# Designing a nanobody against an insect acylphosphatase

The surface that this nanobody covers on its target, an acylphosphatase from Neoptera, has three parts: a helix with exposed acidic side chains, a neighbouring strand rich in charged residues, and a loop carrying a methionine.

Target sequence: MGIPDIRHLISVEFEVFGHVQGCYFTKYTRDLCKKAGITGWVKNSKQGTIVGKMQGPKEEVDKMIDWLSTKGSPGCQIEKCDLRNMGTLNRLDYKTFDIRF

Starting nanobody (VHH): DVQLVESGGGLVQPGGSLRLSCAASGRTFGLAQMGWFRQAPGKEREFVVAIGPGGRTLDAVSLEGRFTISRDNAKNTVYLQINSLRPEDTAVYYCASSQSIVTKPELIEPNMDYWGQGTLVTVSS

This is the structural model for those sequences.
Amino acid sequence: MGIPDIRHLISVEFEVFGHVQGCYFTKYTRDLCKKAGITGWVKNSKQGTIVGKMQGPKEEVDKMIDWLSTKGSPGCQIEKCDLRNMGTLNRLDYKTFDIRF
Amino acid sequence: DVQLVESGGGLVQPGGSLRLSCAASGRTFGLAQMGWFRQAPGKEREFVVAIGPGGRTLDAVSLEGRFTISRDNAKNTVYLQINSLRPEDTAVYYCASSQSIVTKPELIEPNMDYWGQGTLVTVSS
């Protein structure tokens, strides 16, 4: 299958709470998303959380949601993962997945 | 913005089974962590079981597998299957939902955003 099924593309914003900064969380998120074909961005927030936006195939985004809410990067302690603004997409809004500052 | 309506409660014999339903309305059901709670007469509300948007479940340790949660995203409905009912299971059962996914049982109730009205389950001789 060379073209993704557009009915399965989703967009979601996330915020991960806990002891989640200073443990390479954004780097792991970027690397996993790139491997999964997920586009968007992630950053460390001023509130001590990890925030970002993911767009891609629903199956892959769901796997990332599970990772963001349960495992995370080595050494982190995840308390919760807020999800907001989920919706279906006709087209991806980003070409890659980047860390923002 | 989310409405939750429980159904399926009633009077049952010890050893019986019930399936409770929670019909959700609103745009965020597929993203939500959904949970069941119960409140017995004179007791504080307690966590029973939750299910995340991808189907991962989280159970209260004390209930030892008698309670099974499932979800049907096409019908925007969450179910609670209660087996081997005991008199101590008598309670009002509440459905709840959250946009937050929480993995520690003690943090689930504080993070629930929306609650149903509850459905009464009575287990008596």

Residues are numbered sequentially along each chain, not by an antibody scheme. On the target, the helix contributes Asp62, Lys63, Ile65, Asp66, Ser69 and Thr70. The strand residues are Ile78 through Leu83, along with Ile10, and the loop supplies Met86, Gly87 and Thr88.

The starting binder uses all three of its binding loops, or CDRs. CDR1 rests against the target's Met86, CDR2 forms a salt bridge with its Asp66, and CDR3 runs along the strand while touching the helix.

Every structure here is computed, and every binding outcome is inferred from those structures without measurement. Each candidate is made from the incumbent, the best design so far, and compared with it.

## Isoleucine 101 to valine

Once isoleucine 101 to valine is introduced in CDR3, the predicted interaction strengthens, and this candidate becomes the incumbent.

Valine, one carbon smaller, keeps the packing against target Ser69 and the backbone hydrogen bond with Cys81, but no longer reaches Leu83. The binder shifts, bringing its Phe29 onto the target's Ile10, Met86 and Gly87. Meanwhile, binder Leu31, Arg56 and Gln99 lose their respective packing, salt bridge and backbone bond. The benefit may come from this new seating more than from valine's own contacts.

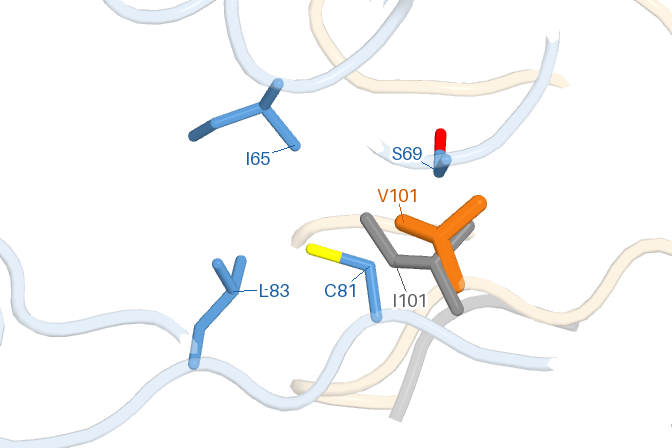
Isoleucine 101 to valine, with the old side chain gray, the new one orange, and target Ile65, Ser69, Cys81 and Leu83 blue. Only one of the repeated predictions is pictured each time, with dashes for its possible hydrogen bonds; the text counts only contacts that most of the models share.

## Glycine 52 to asparagine

In this candidate, glycine 52 to asparagine in CDR2 renders the modelled binder less sticky toward the target. The incumbent stays.

Glycine only grazes target Asp66, whereas asparagine hydrogen bonds to it, and binder Arg56 regains its salt bridge there. However, the backbones of binder Gly54, Gly55 and Arg56 all lose their hydrogen bonds to Asp66. A loop can cradle a carboxylate with its backbone amides, and that arrangement seems worth more than the side-chain bonds replacing it.

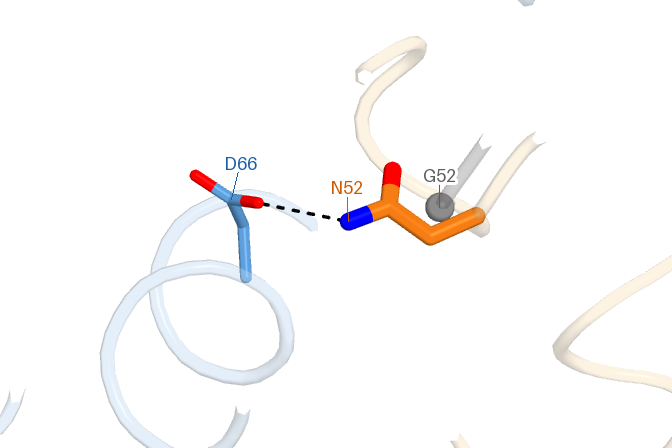
Glycine 52 to asparagine, beside target Asp66.

## Serine 100 to arginine

As for serine 100 to arginine in CDR3, the binder is predicted to end up binding far worse, so serine remains.

Serine hydrogen bonds to target Asp82. Arginine makes a salt bridge with that residue but also brings its positive charge near target Lys80. Binder Val102 and Lys104 lose their packing along the strand, which suggests that bulk and repulsion outweigh the new ion pair.

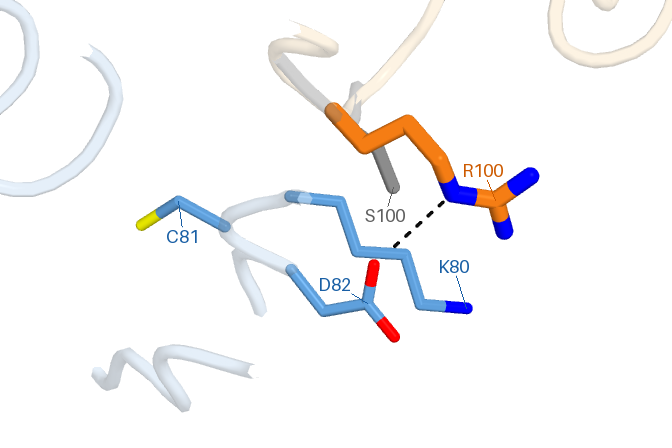
Serine 100 to arginine, with target Lys80, Cys81 and Asp82.

## Asparagine 111 to arginine

Once asparagine 111 to arginine is introduced in CDR3, the computed interaction weakens, and the change is dropped.

Asparagine scarcely meets target Lys80. Arginine lies against it, like charge beside like charge, while pairing with target Asp82. Again binder Val102 and Lys104 lose their packing. A long cation apparently has trouble reaching this aspartate without disturbing its surroundings.

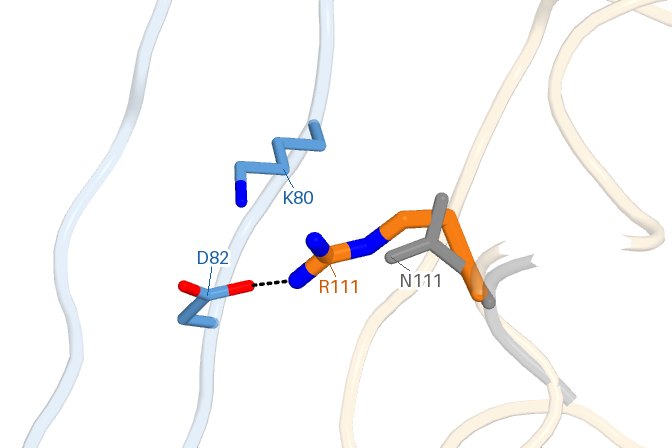
Asparagine 111 to arginine, near target Lys80 and Asp82.

## Proline 53 to lysine

Here, proline 53 to lysine in CDR2 renders the binder less sticky in the prediction, and the incumbent holds.

Proline sits against the target's Asp62 and Ile65. Lysine trades Ile65 for Met86 and approaches the target's positively charged Lys58. Although some contacts appear elsewhere, binder Gly54 and Gly55 lose their backbone bonds to target Asp66. The rigid proline ring probably helps shape the loop for those bonds.

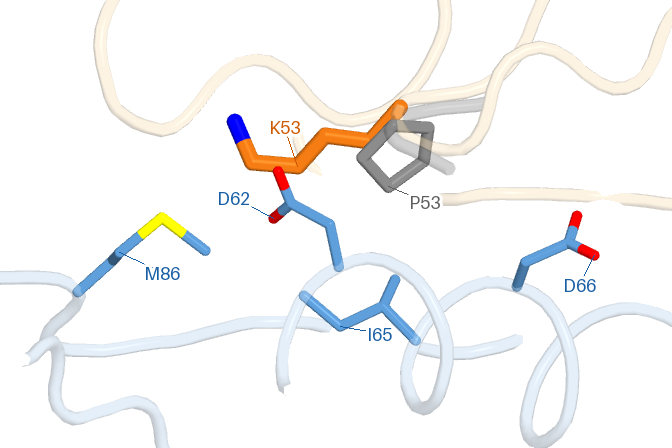
Proline 53 to lysine, among target Asp62, Ile65, Asp66 and Met86.

## Glycine 52 to lysine

As for glycine 52 to lysine, the modelled binder ends up binding worse, and the change is set aside.

Lysine extends to target Thr70, which glycine does not reach. As with asparagine, binder Arg56 gains a salt bridge to target Asp66 while the backbone cradle is lost. Two chemically different side chains cause the same rearrangement, pointing to size as the likely problem.

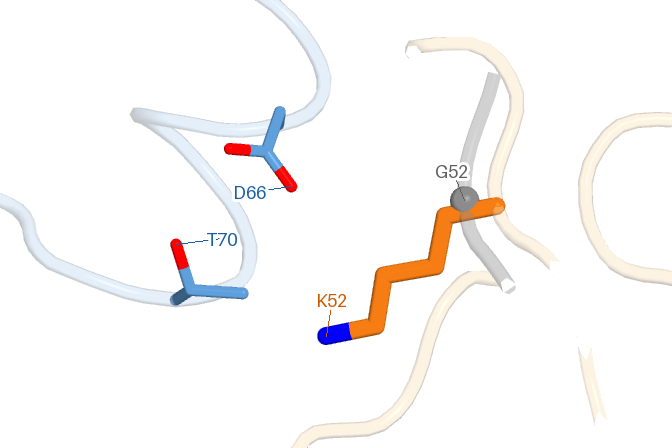
Glycine 52 to lysine, with target Asp66 and Thr70.

## Glycine 55 to valine

Once glycine 55 to valine is introduced in CDR2, the interaction is predicted to weaken, so glycine stays.

The glycine backbone bonds to target Asp66, but valine finds no lasting contact. In CDR3, binder Thr103 and Lys104 also lose contacts with target Glu79. Glycine permits backbone angles that branched valine disfavors, and this turn may need them.

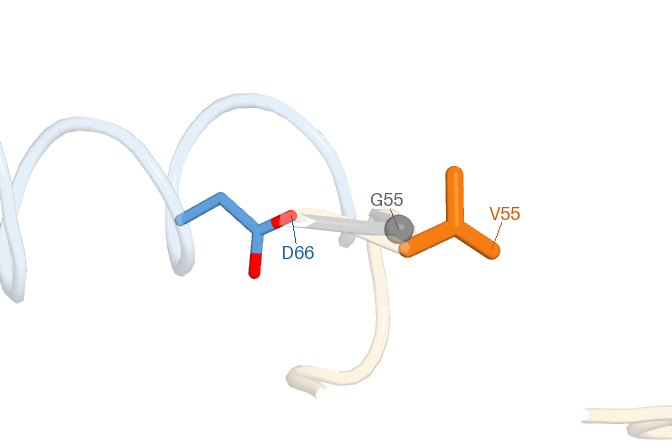
Glycine 55 to valine, beside target Asp66.

## Serine 100 to leucine

In this candidate, serine 100 to leucine renders the modelled binder far less sticky. The incumbent is unchanged.

The binder cannot be placed reliably on the target, so there are no new contacts to interpret. Plausibly, a bulky hydrocarbon is a poor substitute for the small hydroxyl that bonds to target Asp82.

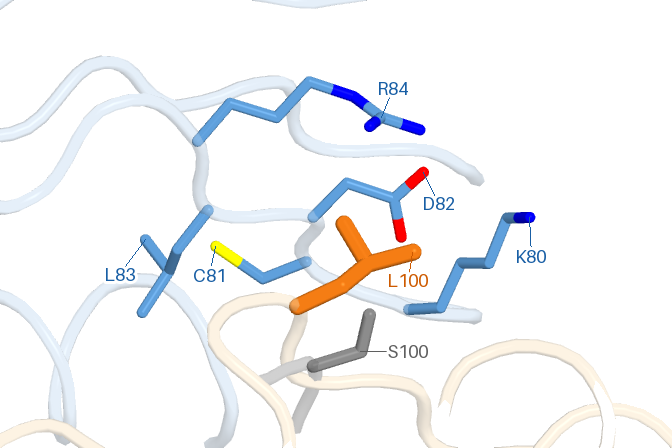
Serine 100 to leucine, with target Lys80, Cys81, Asp82, Leu83 and Arg84.

## Glutamine 99 to aspartate

As for glutamine 99 to aspartate in CDR3, the binder is expected to bind worse, and glutamine is retained.

In the incumbent, glutamine only brushes target Leu83. Aspartate forms a backbone bond with it, but binder Thr103 loses its backbone bond with target Glu79. This exchange does not clearly explain the result.

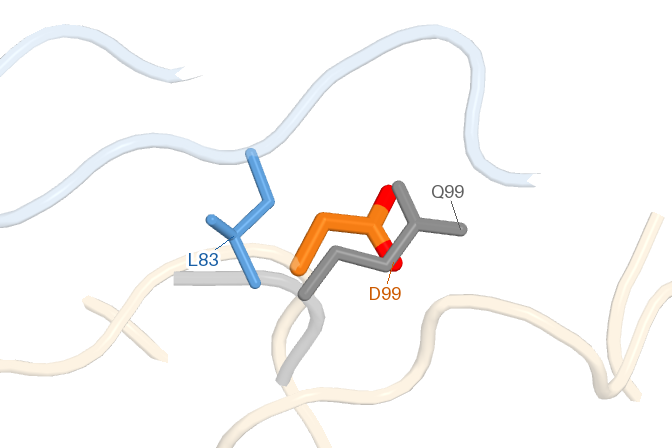
Glutamine 99 to aspartate, next to target Leu83.

## Lysine 104 to phenylalanine

Once lysine 104 to phenylalanine is introduced in CDR3, the computed interaction weakens, and the incumbent stands.

Both side chains lie against target Glu79, but only lysine forms a salt bridge with it. New packing between binder Thr103 and target Ile78 apparently fails to repay the lost charge pair.

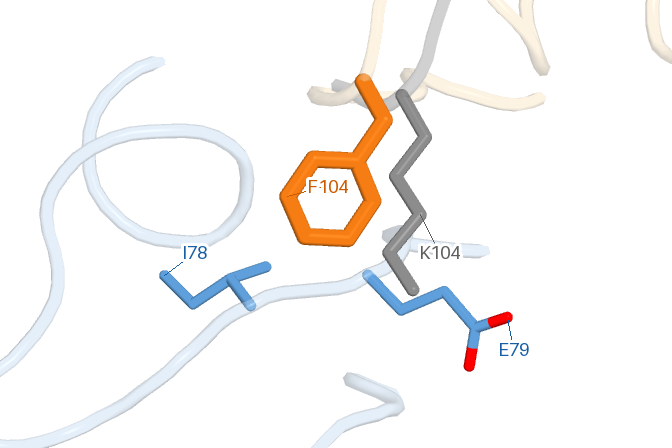
Lysine 104 to phenylalanine, with target Ile78 and Glu79.

## Valine 101 to glutamine

Here, valine 101 to glutamine renders the binder far less sticky in the prediction, so valine is kept.

Valine nestles against target Ser69 while its backbone pairs with target Cys81. With glutamine, no dependable binding position emerges. Since isoleucine also fares worse than valine, a reasonable inference is that this site prefers a compact nonpolar side chain.

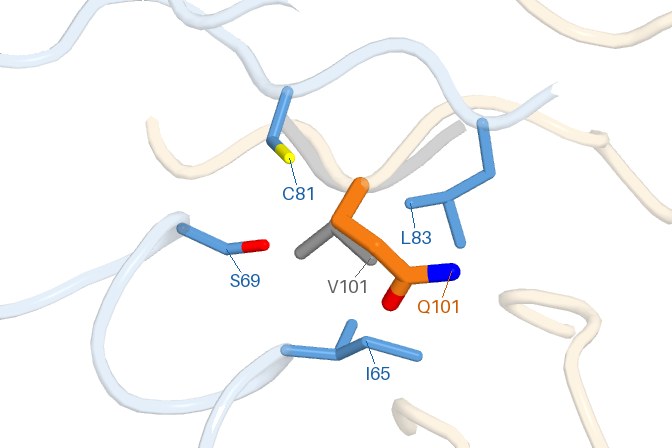
Valine 101 to glutamine, among target Ile65, Ser69, Cys81 and Leu83.

## Glycine 30 to serine

As for glycine 30 to serine in CDR1, the modelled binder ends up binding worse, and the change is discarded.

Neither residue makes much contact: glycine skims target Met86, and serine skims target Lys58. The binder shifts, however, and its Phe29 leaves the target's Ile10, Met86 and Gly87, while its Thr28 and Leu31 take over at Met86. Glycine may matter by letting its neighbour settle onto that patch.

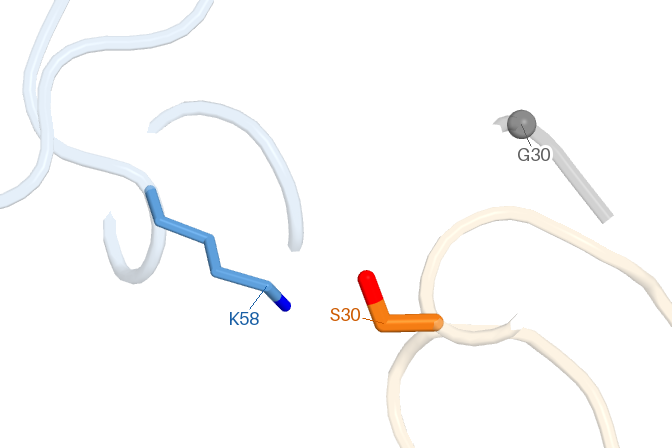
Glycine 30 to serine near target Lys58, with the old binder laid onto the new pose.

## Threonine 103 to proline

Once threonine 103 to proline is introduced in CDR3, the predicted interaction strengthens greatly. This candidate becomes the incumbent, carrying Val101 with it.

Threonine touches target Thr70 and hydrogen bonds to the backbones of target Ile78 and Glu79. Proline, with neither a hydroxyl nor an amide hydrogen, gives up those bonds and fits its ring against all three residues. Binder Lys104 loses its packing on Glu79. Close nonpolar fit and a stiffer loop probably more than cover these losses.

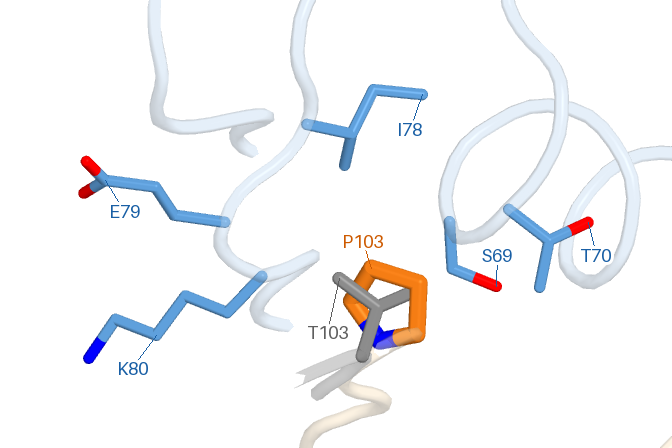
Threonine 103 to proline, with target Ser69, Thr70, Ile78, Glu79 and Lys80.

## Glycine 54 to lysine, arginine 56 to glutamine and glutamine 99 to tyrosine

Together, glycine 54 to lysine, arginine 56 to glutamine and glutamine 99 to tyrosine render the modelled binder far less sticky. None is carried forward.

In CDR2, Lys54 lies against target Asp62 and Asp66, replacing glycine's backbone bond to Asp66 with a salt bridge. Binder Gln56 loses arginine's hold on target Asp66 and Thr70. In CDR3, Tyr99 preserves the backbone bond that the incumbent now makes with target Leu83. Binder Phe29 and Pro53 also lose some packing. Disruption of CDR2 is a plausible cause, but no single change can be blamed.

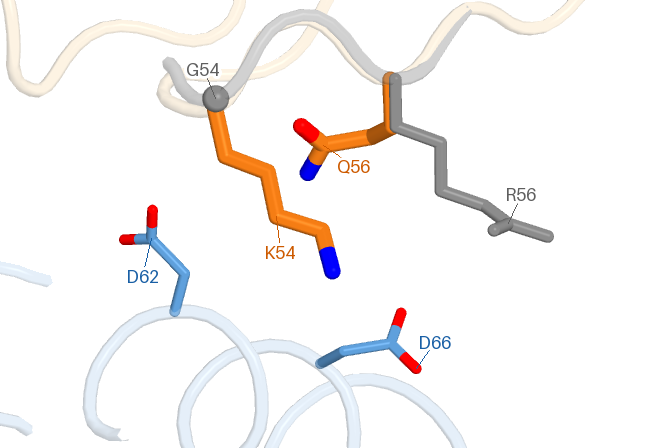
Glycine 54 to lysine and arginine 56 to glutamine near target Asp62 and Asp66, with the old binder laid onto the new pose.

## Serine 100 to valine

As for serine 100 to valine, the binder is predicted to bind worse, and serine again remains.

Serine both touches and hydrogen bonds to target Asp82, whereas valine leans on target Lys80. Taken with arginine and leucine, this suggests that the position needs a side chain that is both small and able to donate a hydrogen bond.

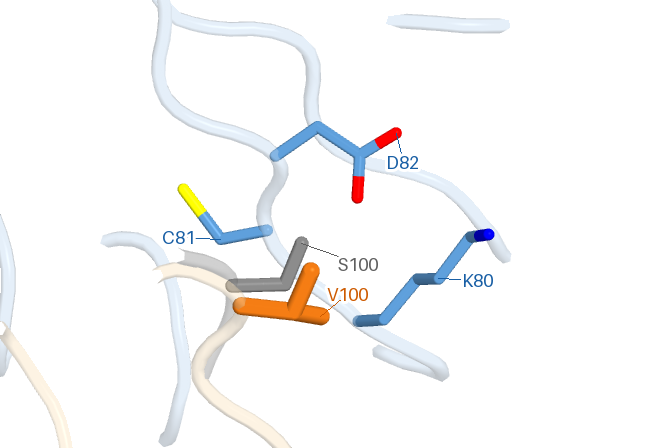
Serine 100 to valine, with target Lys80, Cys81 and Asp82.

## Phenylalanine 29 to leucine, glycine 52 to serine and glutamate 109 to leucine

Once phenylalanine 29 to leucine, glycine 52 to serine and glutamate 109 to leucine are introduced, the computed interaction strengthens, and all three join the incumbent.

In CDR1, Leu29 keeps contact with target Met86 and Gly87 but gives up Ile10 and Thr88. In CDR2, Ser52 adds a hydrogen bond to target Asp66 and, unlike asparagine or lysine, leaves the backbone bonds of binder Gly54 and Gly55 intact. Binder Arg56 loses its hydrogen bond to target Thr70. Position 109 in CDR3 has no stable target contact before or after. Serine offers an appealing explanation, but the three contributions cannot be separated.

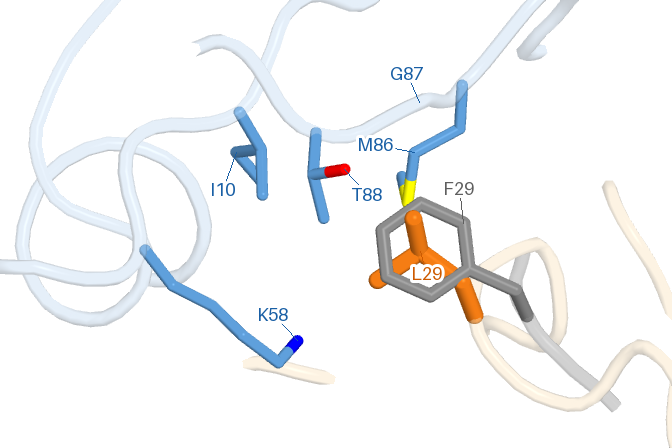
Phenylalanine 29 to leucine, with target Ile10, Lys58, Met86, Gly87 and Thr88.

## What this target wants from a binder

This last candidate is the best overall and is predicted to bind far better than the start, from which it differs by Leu29, Ser52, Val101, Pro103 and Leu109.

Final sequence: DVQLVESGGGLVQPGGSLRLSCAASGRTLGLAQMGWFRQAPGKEREFVVAISPGGRTLDAVSLEGRFTISRDNAKNTVYLQINSLRPEDTAVYYCASSQSVVPKPELILPNMDYWGQGTLVTVSS

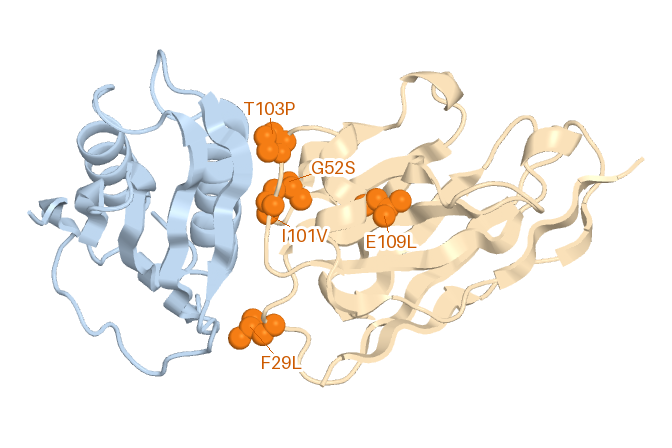
The whole final complex, with the target pale blue, the binder pale orange, and side chains that differ from the start as orange spheres.

Along the target's strand, the predictions favor backbone pairing supported by compact side chains. Binder Gln99 and Val101 pair with target Leu83 and Cys81, binder Ser100 offers a small hydroxyl to target Asp82, and binder Val102 rests on target Lys80. Valine at 101 and proline at 103, which touch the target's Ser69 and Thr70, are the individually supported gains.

At the helix, the predictions favor a tight CDR2 turn around target Asp66, with a small residue at binder position 52, proline at 53 and glycines at 54 and 55, followed by Arg56 against target Thr70. At the target's Met86 loop, they favor a hydrophobic binder residue at 29 with glycine beside it.

They disfavor long cations near target Lys80, bulky or nonpolar residues at binder position 100, a long polar residue at 101, and phenylalanine in place of Lys104. They also disfavor larger side chains that open the CDR2 turn, even when a new salt bridge comes in exchange.